The target is an acylphosphatase from unclassified Chloroflexota.

Target sequence: MPELAYLTATVHGHVKGVYYRAFTSRLAKSLGLRGYVRNLREMNAVQIHAEGPKEKLEELVSQLEVGPPESVVEQIDIDWSAFTGQFSNFEVRS

Starting minibinder: SPEAEREERDDREVNDLYREMHRARNNPPEAFRLAVRAMRRHPESPALQETAQDAIAEAADDHGISEEESRRLLRDAIEVVAIYDN

Here is the predicted structure of the unmutated complex.
């Protein structure tokens, strides 16, 4: 049985207006993860909330370091917490 | 493997779409047309279909475009691309 977890990742850099949210959504869905991604209004950052197998969440983080073309990832802040099961899909939020 | 080759092709096409739409970022109707053209050119790729739809939504959100206006821009893009994409 895989270990399940909840990931909060805050990606700082040139990550708004470059389809970072669409990139994240495609990646998370391909990994079977659930949660959401949104722009943070008052900073140059995108925040991801994702749940699933910890191994897949770790793969998500490694790909978030790359990002889509035209993005520049400067820092990713990561917080791990307990799986909740609250999400039924992965979505892009405003 | 054939699966790996398909995934690599999809990744290239998705990244190309992001670049094109970024270049058109100050022209939402053009950005929508680029996404529609990608969908039209790759009808059997769920990755391209889903990615283009997500990119349209993100472009609309980035420009504060309402759902109603987004649907209008999408309809217009479909019509134009059908006429001019060979």
């Amino acid at each position: 049985m895989p270990e399940l977890a909840y990931l909060t990742a805050t990606v700082h850099g040139h990550v708004k207006g470059v389809y970072y949210r669409a990139f994240t959504s495609r990646l998370a869905k391909s990994l079977g993860l659930r949660g959401y991604v949104r722009n943070l209004r008052e900073m140059n950052a995108v925040q991801i909330h994702a749940e699933g197998p910890k191994e897949k969440l770790e793969e998500l983080v490694s790909q978030l370091e790359v990002g889509p073309p035209e993005s520049v990832v400067e820092q990713i802040d990561i917080d791990w917490s307990a799986f909740t099961g609250q999400f039924s899909n992965f979505e892009v939020r405003s | 493997s054939p699966e790996a080759e398909r995934e690599e092709r999809d990744d290239r096409e998705v990244n190309d779409l992001y670049r094109e739409m970024h270049r058109a970022r100050n022209n939402p109707p053009e950005a929508f047309r680029l996404a529609v053209r990608a969908m039209r050119r790759h009808p059997e790729s769920p990755a391209l279909q889903e990615t283009a739809q997500d990119a349209i939504a993100e472009a609309a959100d980035d420009h504060g475009i309402s759902e109603e206006e987004s649907r209008r821009l999408l309809r217009d893009a479909i019509e134009v691309v059908a006429i001019y994409d060979n």

Every structure and outcome here is a computational prediction, with no experiment to confirm it.

What do H22F+D54T, in the binder's first and third helices, do to the starting design? They are predicted to boost binding greatly, and both are carried forward. H22 hydrogen-bonds to the backbone of target G17, whereas F22 rests against target V18; both touch target E70. T54 gives up a hydrogen bond to target S25 but stays against target A22. Nonpolar contact may suit these spots better, though neither mutation can be credited alone.

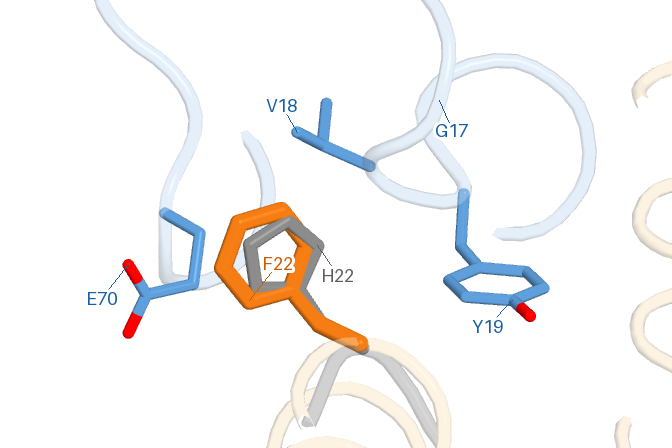
H22F beside target G17, V18, Y19 and E70, with the old side chain gray, the new one orange and target residues blue. These views use one predicted model apiece and draw its polar contacts as dashes; the text goes by what most predictions agree on, which may be fewer bonds.

How does the best design so far respond to Y18F+D62K? It is predicted to bind far more weakly. Binder Y18 nestles among target Y19, A22, F23, P68 and P69 and hydrogen-bonds to the F23 backbone. Lacking the hydroxyl, F18 only grazes Y19 and A22, while K62 forfeits a salt bridge to target R21. Either loss could be responsible.

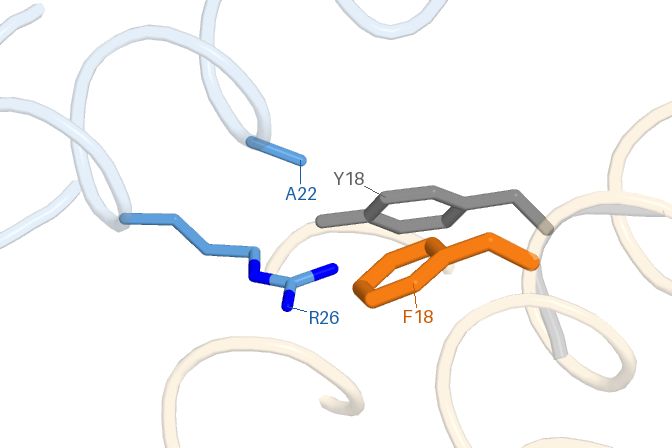
Y18F with target A22 and R26, the old binder superimposed on the new pose.

Can the binder spare two acids, as in D11S+E58K? The pair is predicted to be severely damaging. D11 ordinarily pairs with target R26, while E58 forms a salt bridge with target R21 and hydrogen-bonds to the target backbone from Y19 through A22. This design cannot be placed reliably, but lysine presumably suits neither those backbone amides nor the arginine.

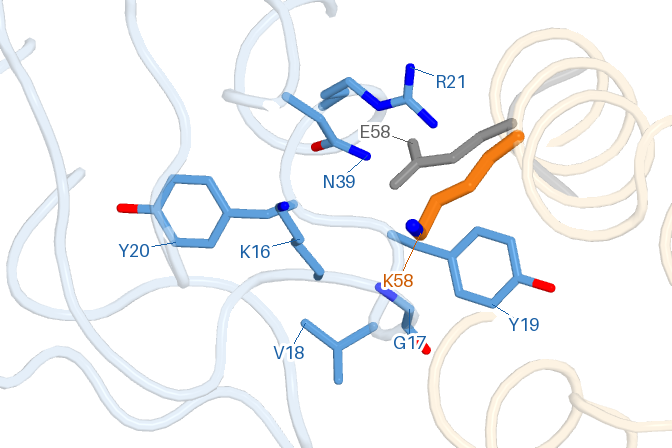
E58K overlaid on the earlier pose, near target Y19, Y20 and R21.

What if two third-helix alanines grow, through A47I+A55L? Binding is predicted to diminish sharply. I47 now leans on target R26, and L55 still meets target Y19, but binder D11 and V14 lose R26, and binder Y18 loses target A22. The added bulk may nudge the first helix out of place.

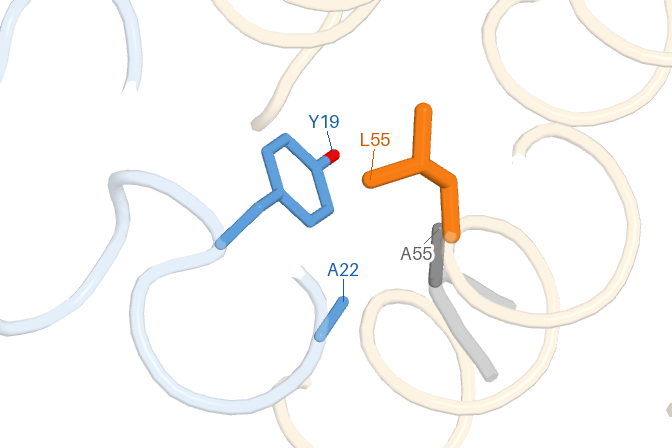
A55L beside target Y19 and A22.

Where does E7F+F22N leave the first helix? This design is predicted to bind much more weakly. F7 lies against target R26, which E7 only brushes. N22 keeps target E70 but touches target Y19 instead of V18, suggesting that a ring gained elsewhere cannot replace the one beside V18.

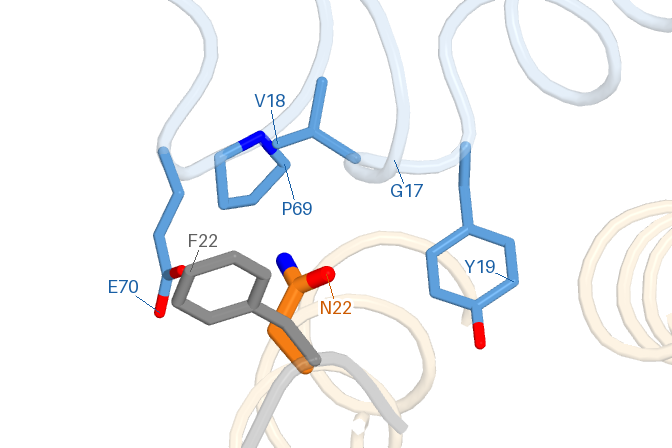
F22N among target G17, V18, Y19, P69 and E70.

And what of adding negative charge with F22E+T51D? That is predicted to be highly damaging. D51 adds a salt bridge to threonine's contact with target R26. E22 still touches target V18 and E70, but probably repels the latter, and binder Y18 loses both its hydrogen bond to target F23 and its contact with target P69.

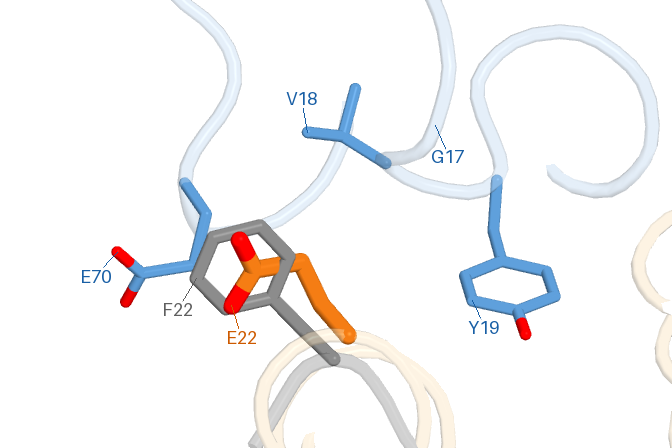
F22E with target G17, V18, Y19 and E70.

How do the hydrophobic replacements M21F+E58V fare? They are predicted to diminish binding greatly. F21 sits against target Y19, as methionine does. V58 touches target Y19, A22 and V92, but gives up glutamate's backbone hydrogen bonds and its salt bridge to target R21. Nonpolar contact seems a poor substitute here.

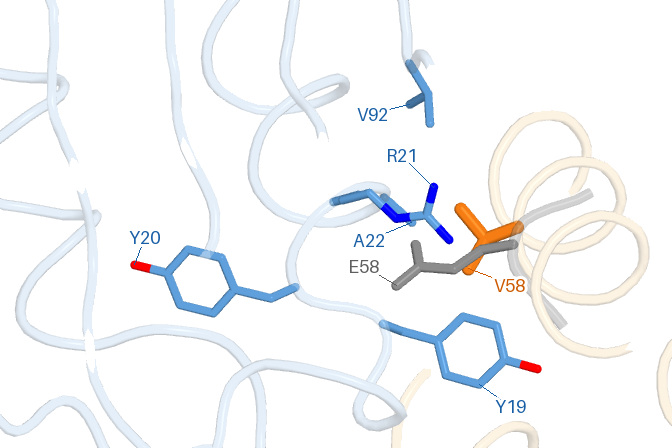
E58V with target Y19, Y20, R21, A22 and V92.

What follows from N15W+D61N? The binder is predicted to bind far more weakly, and its position becomes uncertain. In the best design so far, N15 touches target P69, while D61 pairs with target R21 and hydrogen-bonds to target S94. Tryptophan might crowd the proline's loop, and asparagine lacks the charge for a salt bridge.

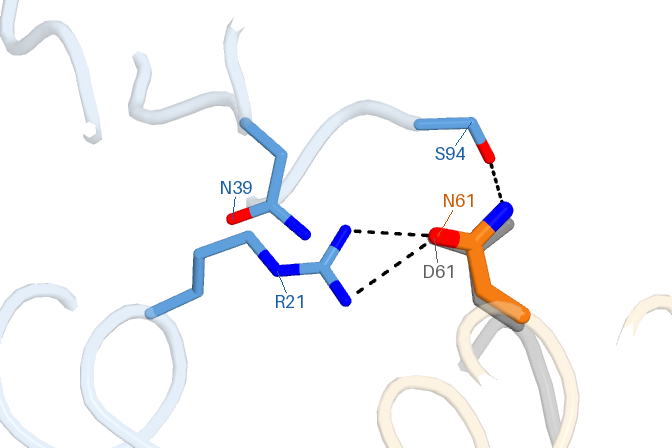
D61N near target R21, N39 and S94.

Can neighbors in the first helix change together, as in Y18E+R19L? The result is predicted to be very damaging. Binder Y18 and R19 both normally contact target P69. No dependable arrangement emerges to explain the drop, though glutamate would put a charge into the largely nonpolar patch that tyrosine covers.

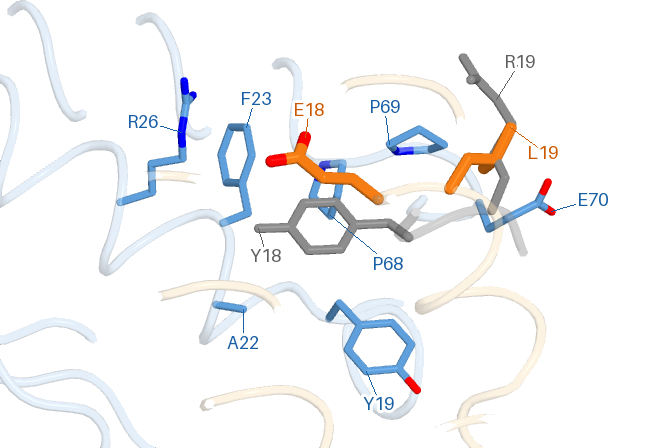
Y18E+R19L overlaid on the earlier pose, with target Y19, F23, P68 and P69.

What about E7Q+D10E, early in the same helix? These mutations are predicted to be tolerated, leaving binding about the same, and are not kept. Q7 skims target R26 just as E7 does, while the longer E10 forms a salt bridge with it. That bridge may add little because binder D11 already pairs with this arginine.

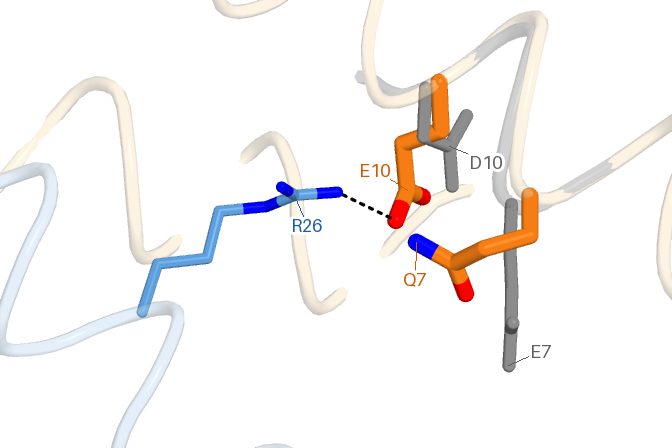
E7Q+D10E beside target R26.

Does A31I+L34A, in the second helix, make a difference? It is predicted to be advantageous, and both mutations join the best design so far. Neither original residue contacts the target steadily; afterward, I31 just reaches target Y19 and A34 still makes no lasting contact. The contacts do not explain the gain.

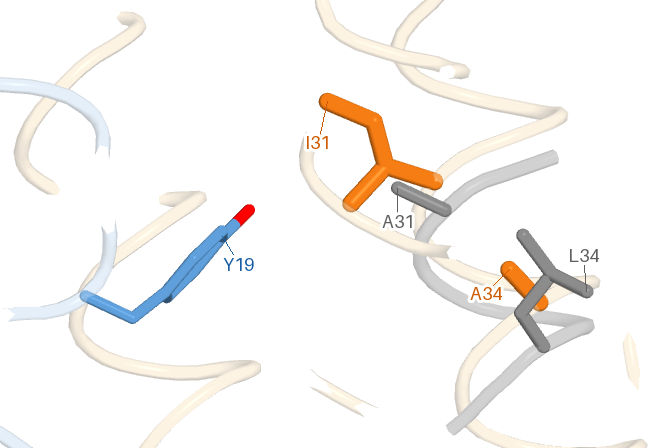
A31I+L34A with target Y19.

How does the third helix take two tryptophans, E50W+A59W? This design is predicted to bind more weakly. W50 lies against target K29 but cannot keep glutamate's salt bridge to it. W59, despite its size, hardly meets target Y19, which alanine contacts well, so the ring may not fit there.

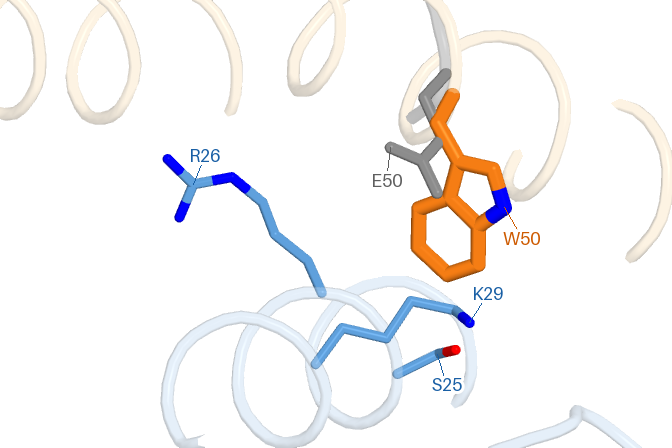
E50W near target S25, R26 and K29.

What happens with A55L+A59R, a helical turn apart? Binding is predicted to diminish steeply. Both alanines lie against target Y19, and their small size probably lets the helix approach closely. Longer side chains could prevent that, although the modelled placement is too uncertain to show it.

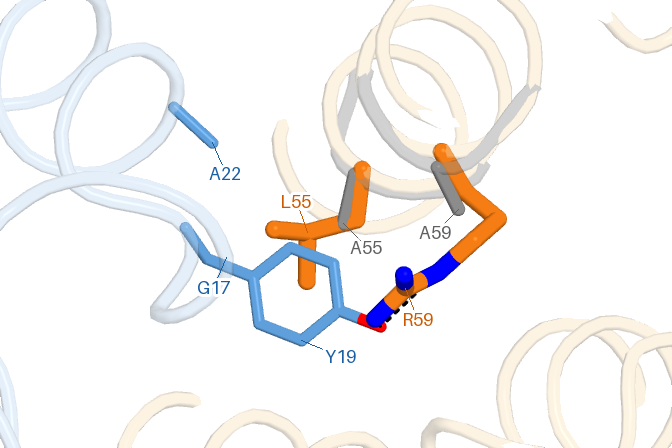
A55L+A59R with target G17, Y19 and A22.

Would isoleucines serve in the first helix, through Y18I+R19I? They are predicted to be severely damaging, and no trustworthy complex results. Isoleucine is hydrophobic but has neither tyrosine's reach across target Y19, F23 and P69 nor its hydroxyl. Replacing binder R19 beside P69 may also contribute.

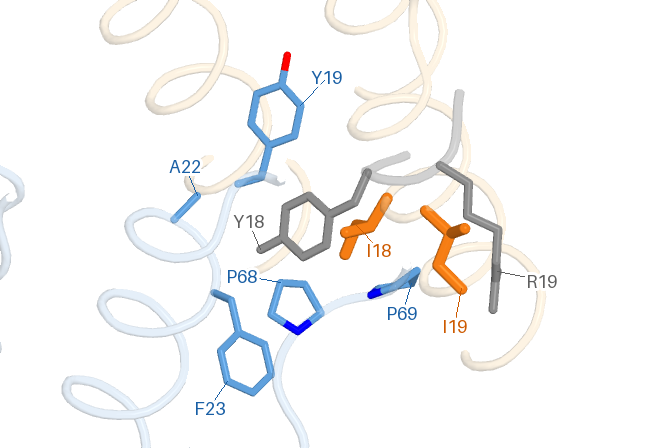
Y18I+R19I overlaid on the earlier pose, with target Y19, A22, F23, P68 and P69.

What do the aromatic rings of M21Y+E58F bring? With them, the design is predicted to bind much more weakly. M21 and E58 both ordinarily touch target Y19, but the new contacts cannot be read with confidence. One likely cost is that phenylalanine cannot reproduce glutamate's hydrogen bonds or charge.

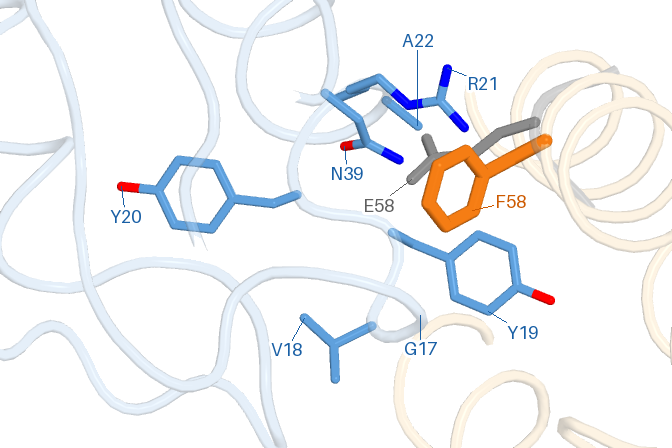
E58F overlaid on the earlier pose, near target Y19, Y20, R21 and A22.

How does A55I+E58D compare, with one side chain larger and one shorter? It is predicted to diminish binding greatly. D58 keeps the salt bridge to target R21 and hydrogen bonds to the backbone of target R21 and A22, but loses those to Y19 and Y20. I55 still touches target Y19, while binder A59 no longer does. Shorter reach, extra bulk or both may be the cause.

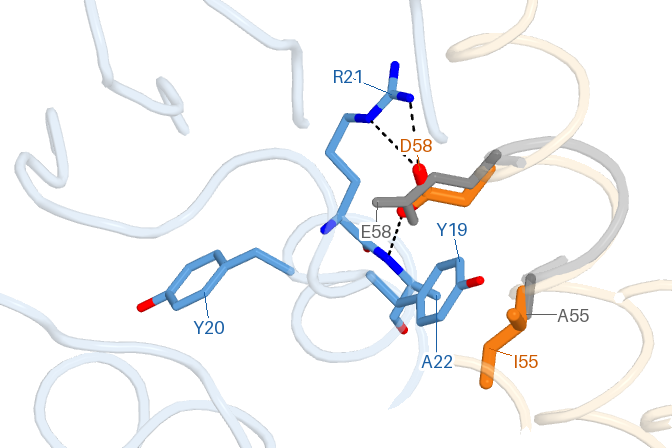
A55I+E58D beside target Y19, Y20, R21 and A22.

The best design overall carries H22F+A31I+L34A+D54T and is predicted to bind far more tightly than the start.

Its sequence: SPEAEREERDDREVNDLYREMFRARNNPPEIFRAAVRAMRRHPESPALQETAQTAIAEAADDHGISEEESRRLLRDAIEVVAIYDN

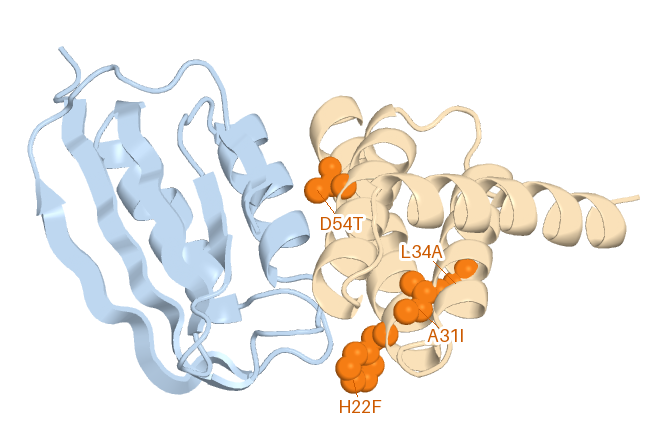
The whole final complex, with the target pale blue, the binder pale orange and the side chains that differ from the start as orange spheres.

What, then, does this target want from a binder? In the first helix, the predictions favor tyrosine at 18, spanning target Y19, F23 and the P68–P69 loop, and phenylalanine at 22, against target V18. In the third, they favor glutamate at 58, long enough to hydrogen-bond along the target backbone from Y19 to A22, with acids at 61 and 62 for target R21 and at 50 for target K29. Small alanines at 55 and 59 suit target Y19. Binder T54, I31 and A34 belong to favorable pairs, though their separate effects are unknown.

The predictions disfavor replacing binder Y18 or E58, enlarging A55 or A59, putting asparagine or an acid at 22, and removing the negative charges around target R21. Because the mutations all come in pairs, these preferences are inferences, firmest where several designs agree.